# Fitting a minibinder to a DUF2267 protein

The surface this binder covers is mostly helical, with a few loop residues and a mix of charged, polar and hydrophobic side chains. It belongs to a DUF2267 domain-containing protein from Actinomycetes, and a 66-residue minibinder lays two helices against it.

Target: MRYDEFLAQVRERGEYRDQQEAEQVTRAVLGVLATRITPVKAQELAAQLPGPLGPAVAEAGEEAPETFGVSQFCERVAEQTGARPRTAEWDASAVLSTLADAVSGGELNQLISQLPSGYATLFGKAELSR

Starting binder: QRLSREEVSELQAAAIARYFEMRERFFAENAGVISPKEERRLKPILRAIFFAFLDSLEYFVEDDDQ

Computed backbone of the complex, before any changes:
């Protein structure tokens, strides 16, 4: 998936006003995600992301992962976007469901396996396969 | 007993996933009937109704995050 296609899908799902807003939200969500996964997984994920998103995820994921559930994930997204917490759940879902479409099914399954079960829903998946 | 904040957040995430799926299906199935202008008008209204539903789930959160 190309970078412009990735952002267009995020914009459509999140109903954002323009590509710049979709990009800001995308960077916030992926940045928080990168801090929740191991540096090895962040590098593997980065290799499948288009445009500047790959380097951004790899850089944000260089440190030892933190552990937090869906509620705190969304609070951290809200802190970066300036949004309310319930808006941050919407933002996370818009970005992570697009990520799920952009990466291979095997990569997605490995990524979700590192996360508590509640995260799978943010990717738009109740199951690990496409 | 109510639900923990984490449990409510997970329910809200599940509701959002279902909303995205139903929204995509609805507009895809009706693309020949609903114009792009009508779609732009409808989406904010549907989102506002849906957010009101999501906000009502906060009613089930345990007081002070036990």
């Amino acid at each position: 998936m190309r970078y412009d296609e990735f952002l267009a899908q995020v914009r459509e799902r999140g109903e954002y006003r323009d590509q710049q807003e979709a990009e800001q939200v995308t960077r916030a969500v992926l940045g928080v995600l990168a801090t929740r996964i191991t540096p090895v997984k962040a590098q593997e994920l980065a290799a499948q992301l288009p445009g500047p998103l790959g380097p951004a995820v790899a850089e944000a994921g260089e440190e030892a992962p933190e552990t937090f559930g869906v509620s705190q994930f969304c609070e951290r997204v809200a802190e970066q976007t300036g949004a309310r917490p319930r808006t941050a759940e919407w933002d996370a879902s818009a970005v992570l469901s697009t990520l799920a479409d952009a990466v291979s099914g095997g990569e997605l399954n490995q990524l979700i396996s590192q996360l508590p079960s509640g995260y799978a829903t943010l990717f738009g998946k109740a199951e690990l396969s496409r | 007993q109510r639900l923990s904040r984490e449990e409510v957040s997970e329910l809200q995430a599940a509701a959002i996933a279902r909303y995205f799926e139903m929204r995509e299906r609805f507009f895809a199935e009706n693309a020949g009937v609903i114009s792009p202008k009508e779609e732009r008008r409808l989406k904010p209204i549907l989102r506002a109704i849906f957010f009101a539903f999501l906000d009502s789930l906060e009613y089930f959160v345990e007081d002070d995050d036990q």

All structures and binding changes here are computed predictions, not laboratory measurements. Each round mutates the baseline, the best binder so far.

## Helix 1 and its neighbours

Round 1. What does changing alanine 17 to phenylalanine do?

Result: Computed binding holds steady, and the baseline stays. Alanine only grazes target Thr121, whereas the ring reaches target Ser97 and Gly124. Nearby binder residues gain contacts too, with no net benefit.

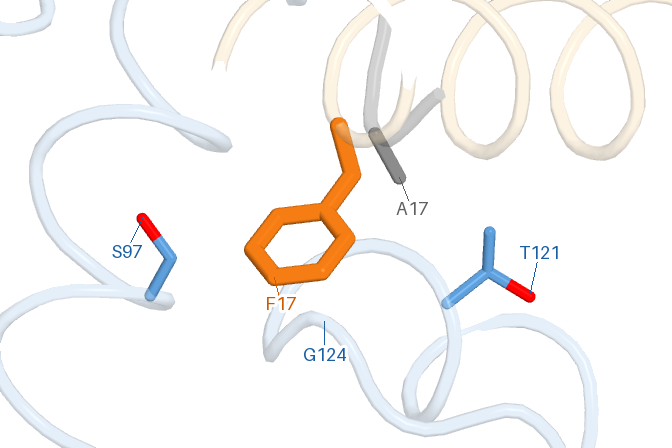
Alanine 17 to phenylalanine near target Ser97, Thr121 and Gly124, with the old side chain gray, the new one orange and target residues blue. Dashes in these pictures mark polar contacts in a single prediction; the text counts only contacts that most of the models share.

Round 2. What about phenylalanine 20 to tryptophan, one turn along?

Result: Computed binding goes down sharply. Phenylalanine nestles against target Trp90, Ser93 and Ala94. The tryptophan cannot be placed reliably, so a poor fit for its larger ring is only an inference.

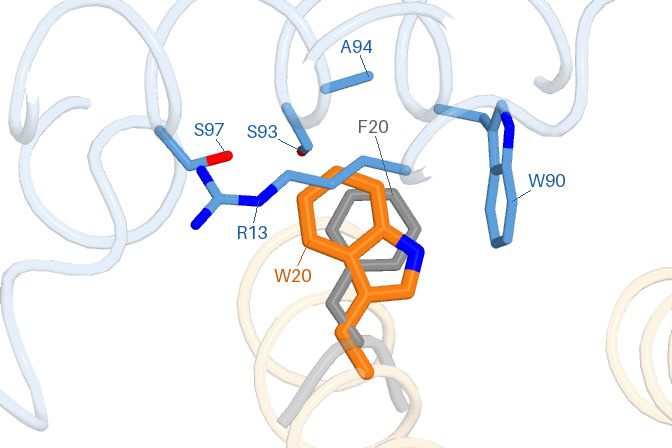
Phenylalanine 20 to tryptophan near target Trp90, Ser93 and Ala94.

Round 3. What if phenylalanine 20 to tryptophan comes with lysine 43 to glutamine, on helix 2?

Result: Again, computed binding falls a long way. Tryptophan keeps phenylalanine's partners and adds target Arg13, hydrogen bonding to its backbone. Glutamine touches target Glu15, as lysine does. These contacts leave the drop unexplained.

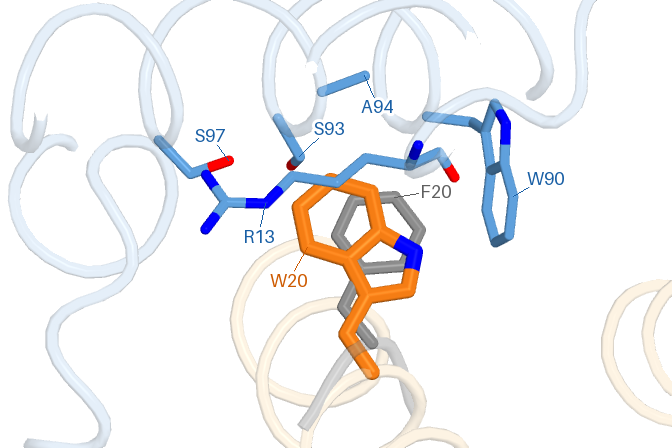
Phenylalanine 20 to tryptophan beside target Arg13, Trp90, Ser93 and Ala94.

Round 4. How does alanine 14 to arginine fare alongside lysine 43 to glutamine?

Result: Computed binding goes up, and both mutations enter the baseline. The long arginine lies against target Thr121, which alanine scarcely reaches, while glutamine stays on target Glu15. Binder Glu6 also settles against target Val70, and the backbone of binder Ala13 hydrogen bonds to target Glu89. Neither mutation is tested alone, so the credit belongs to the pair.

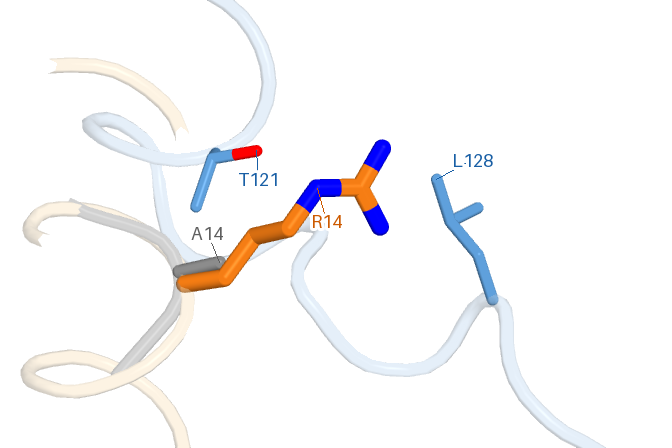
Alanine 14 to arginine near target Thr121 and Leu128.

Round 5. On this baseline, what does alanine 17 to phenylalanine do?

Result: This time computed binding goes down. The ring trades alanine's faint contacts with target Thr121 and Ala126 for target Ser97 and Gly124. Meanwhile, binder Glu6 and Ser9 lose packing against target Gly69, Val70 and Ser71, suggesting that bulk here can shift the start of the helix.

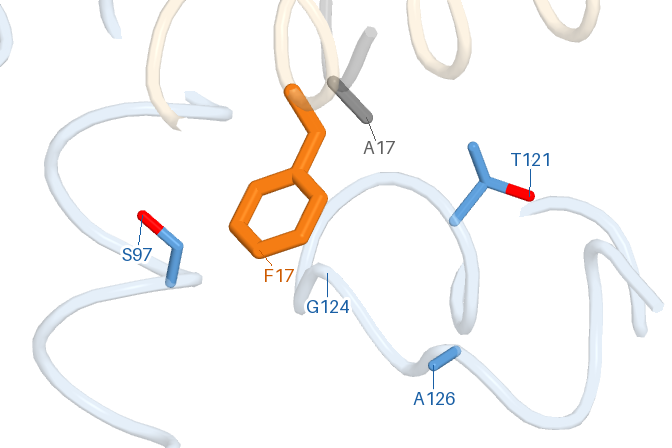
Alanine 17 to phenylalanine among target Ser97, Thr121, Gly124 and Ala126.

## Around target Arg86, Glu89 and Trp90

Round 6. What comes of glutamine 12 to tyrosine on helix 1, plus aspartate 55 to asparagine on helix 2?

Result: Computed binding drops steeply. Aspartate forms salt bridges with target Arg84 and Arg86, but neutral asparagine only touches and hydrogen bonds to the latter. Tyrosine leans on target Glu89, which glutamine just brushes, and binder Ala13 loses its backbone bond there. The missing charge is a plausible cause, though either mutation could contribute.

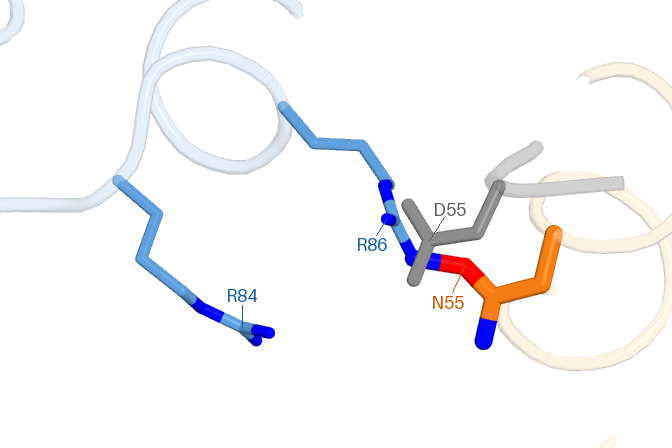
Aspartate 55 to asparagine beside target Arg84 and Arg86.

Round 7. How about glutamine 12 to histidine with glutamate 21 to glycine, both on helix 1?

Result: Computed binding goes down. Histidine turns a glancing contact with target Glu89 into a hydrogen bond, but binder Ala13 again loses its own. Position 21 has no lasting target contact either way, although flexible glycine may weaken the helix. The two effects cannot be separated.

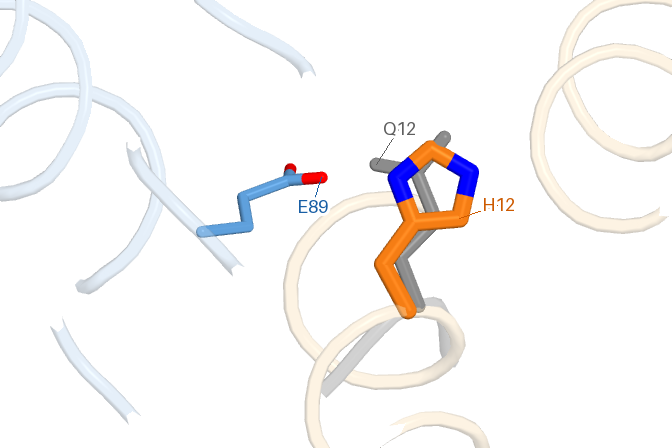
Glutamine 12 to histidine beside target Glu89.

Round 8. What does phenylalanine 20 to tryptophan do by itself on the current baseline?

Result: It sends computed binding far down. Tryptophan again adds target Arg13 to the ring's partners, but binder Arg23 stops packing there, and binder Glu6 and Ser9 lose some packing too. The larger ring may be accommodated at the expense of the rest of the helix.

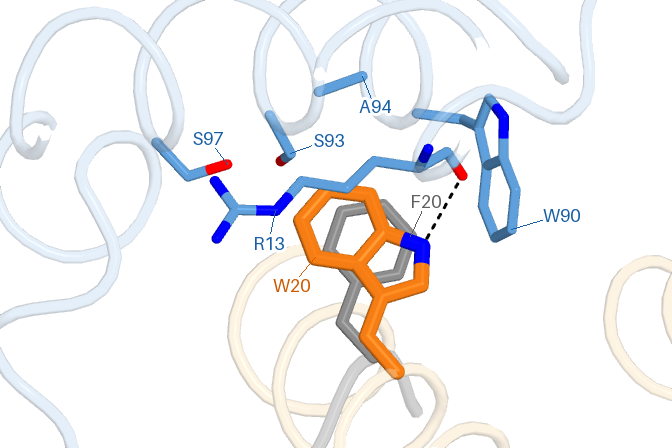
Phenylalanine 20 to tryptophan with target Arg13, Trp90, Ser93 and Ala94.

Round 9. And arginine 18 to tyrosine together with phenylalanine 20 to valine?

Result: There is a large fall in computed binding. Valine retains target Trp90 but loses target Ser93 and Ala94, and binder Arg14 leaves target Thr121. Neither residue at position 18 engages the target consistently. Valine may be too short to fill the site, though the pairing prevents firm blame.

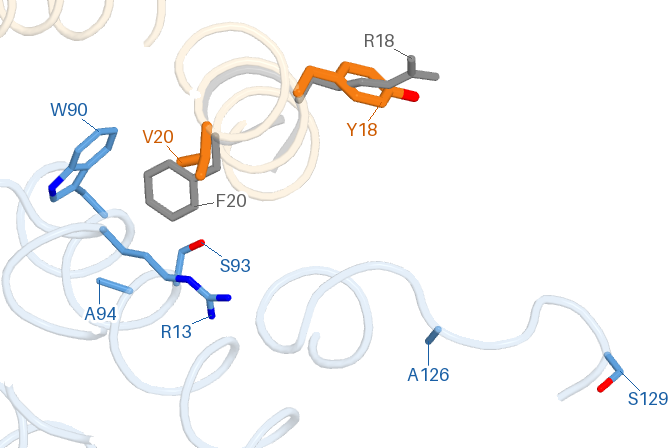
Phenylalanine 20 to valine and arginine 18 to tyrosine, with target Trp90, Ser93, Ala94, Ala126 and Ser129.

## The patch around target Val70 and Ser71

Round 10. What follows from changing alanine 13 to isoleucine, on helix 1?

Result: Computed binding goes up, and isoleucine joins the baseline. Alanine touches target Thr121 and bonds through its backbone to target Glu89. Isoleucine fits against both, plus target Val70 and Leu122, probably filling a modest hydrophobic hollow. Binder Glu6 and Ser9 gain hydrogen bonds to target Ser71 and Glu89 respectively, while binder Glu10 and Arg14 lose their packing.

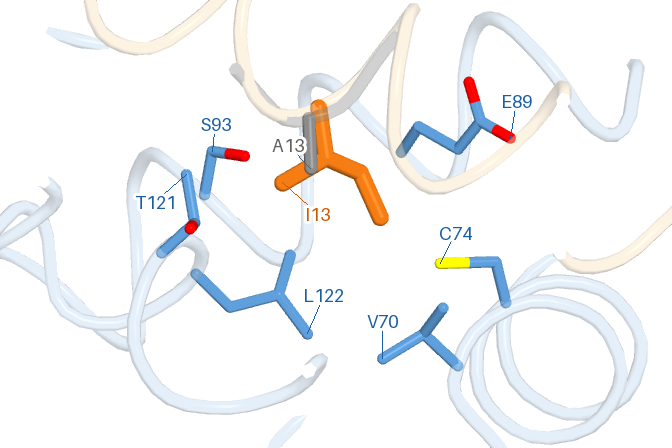
Alanine 13 to isoleucine among target Val70, Glu89, Thr121 and Leu122.

Round 11. Near the start of helix 1, what does arginine 5 to lysine do?

Result: Computed binding goes down, despite the conserved charge. Arginine rests on target Ser71, whereas lysine forms a salt bridge with target Glu75. Binder Glu6 also loses its hydrogen bond to the target Ser71 side chain. Contacts around that serine may matter more than the new charge pair.

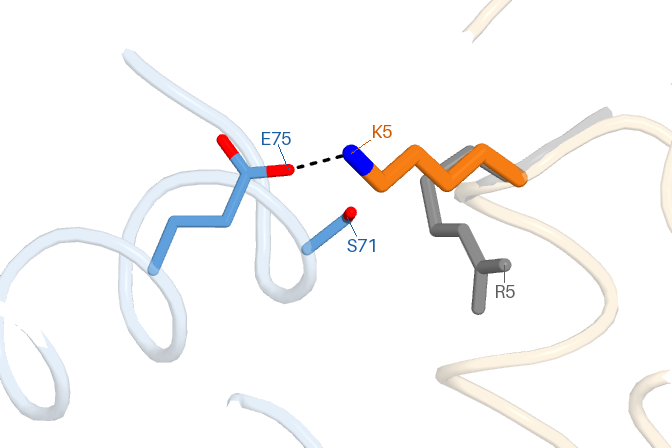
Arginine 5 to lysine near target Ser71 and Glu75.

Round 12. One turn further on, what about serine 9 to threonine?

Result: Computed binding is essentially unchanged, so serine stays. Serine touches target Ser71 and hydrogen bonds to target Glu89. Threonine, with its extra methyl, packs against both and target Val70, but that hydrogen bond disappears, as does one from binder Glu6 to target Ser71. The trade appears even.

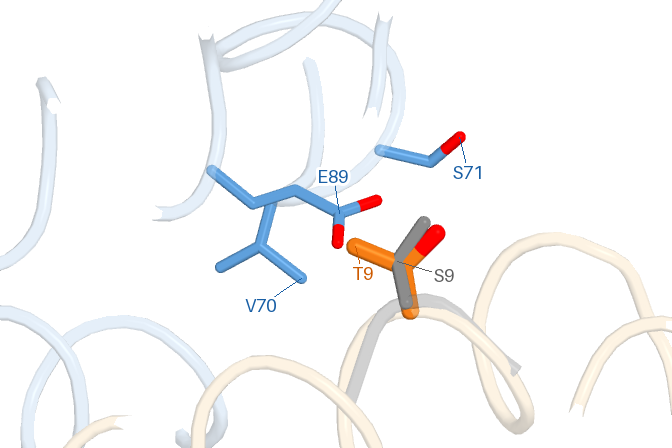
Serine 9 to threonine near target Val70, Ser71 and Glu89.

## Across both binder helices

Round 13. What is the effect of arginine 18 to glutamine, on helix 1?

Result: Computed binding stays level, and the baseline is kept. Some contacts shift elsewhere, but neither side chain holds onto the target, which may explain why this charge is dispensable.

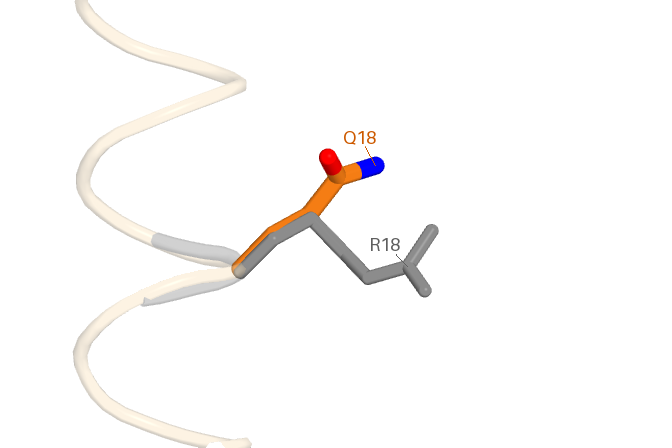
Arginine 18 to glutamine, with no target residue close enough to draw.

Round 14. On helix 2, how does phenylalanine 51 to methionine fare?

Result: Little happens to computed binding, and phenylalanine remains. Its ring meets target Arg86 and Trp90, while methionine meets only the arginine. A new hydrogen bond from binder Gln12 to target Arg86 may help offset losses here and elsewhere.

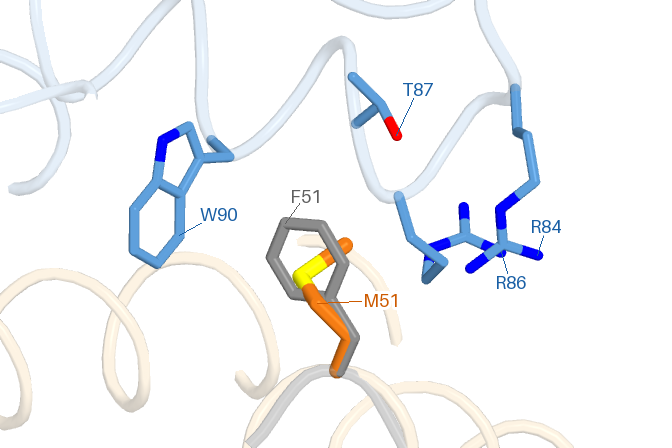
Phenylalanine 51 to methionine near target Arg86 and Trp90.

Round 15. Back on helix 1, what about isoleucine 13 to tryptophan?

Result: Computed binding goes down heavily. Tryptophan keeps target Val70, Glu89 and Leu122 and exchanges target Thr121 for Cys74. Binder Ser9 loses its hydrogen bond to target Glu89, and binder Asp55 its salt bridge to target Arg84. The ring probably overfills the hollow and nudges both helices.

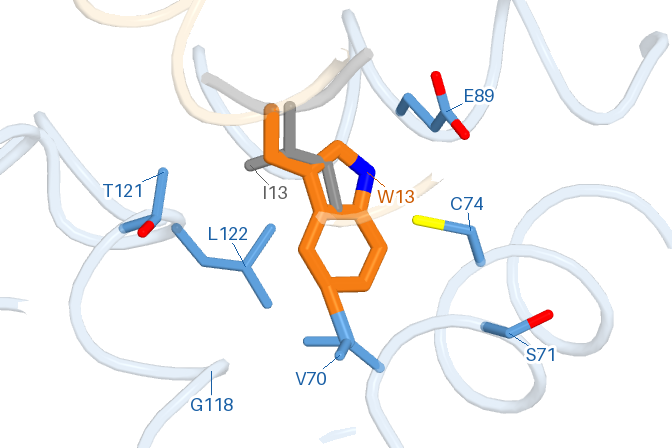
Isoleucine 13 to tryptophan among target Val70, Cys74, Glu89, Thr121 and Leu122.

Round 16. What does arginine 47 to lysine do on helix 2?

Result: Computed binding hardly moves, so arginine stays. Both side chains lie against target Glu15 and Trp90. Lysine gives up the salt bridge to that glutamate but hydrogen bonds to the backbone of target Gly14, apparently a fair exchange.

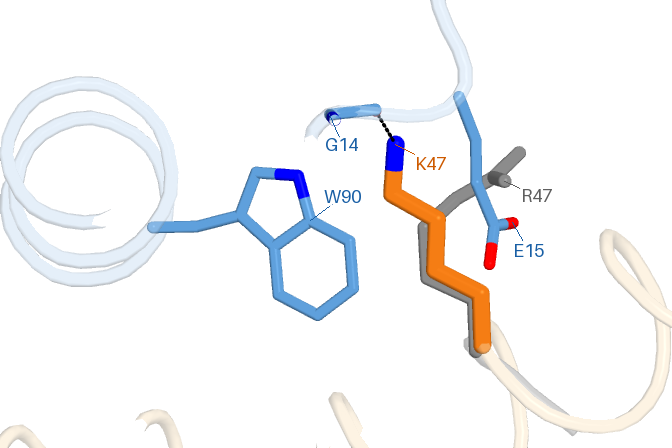
Arginine 47 to lysine near target Gly14, Glu15 and Trp90.

## The whole interface

The best design comes from round 10 and carries alanine 13 to isoleucine, alanine 14 to arginine and lysine 43 to glutamine. Its computed binding is far above the starting binder's, and its interface is predicted with confidence.

Final binder: QRLSREEVSELQIRAIARYFEMRERFFAENAGVISPKEERRLQPILRAIFFAFLDSLEYFVEDDDQ

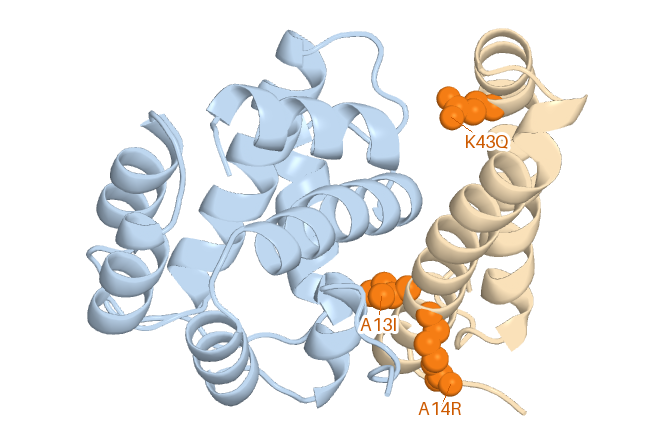
The final complex, with the target pale blue, the binder pale orange and side chains that differ from the start as orange spheres.

The predictions favor hydrophobic side chains of well-matched size. Binder position 13 does best with isoleucine against target Val70 and Leu122, and position 20 with phenylalanine against target Trp90, Ser93 and Ala94. Binder Ile16, Tyr19, Phe50 and Phe51 also surround that tryptophan, though only the last is tested.

Around this core, the favored design keeps binder Arg5, Glu6 and Ser9 at target Ser71, binder Arg23 and Arg47 paired with target Glu15, and acidic binder Asp55 facing target Arg84 and Arg86. Binder Arg14 and Gln43 are favored as a pair. The binder tolerates threonine at 9, glutamine at 18, lysine at 47 and methionine at 51, without predicted gain.

The predictions argue against tryptophan at 13 or 20, lysine at 5 and phenylalanine at 17, which is neutral at best. Shrinking 20, neutralizing 55, or placing a ring at 12 or glycine at 21 also looks risky, on the evidence of paired mutations only. On this surface, a new contact seems to be worth little if it unsettles the fit of the surrounding helices.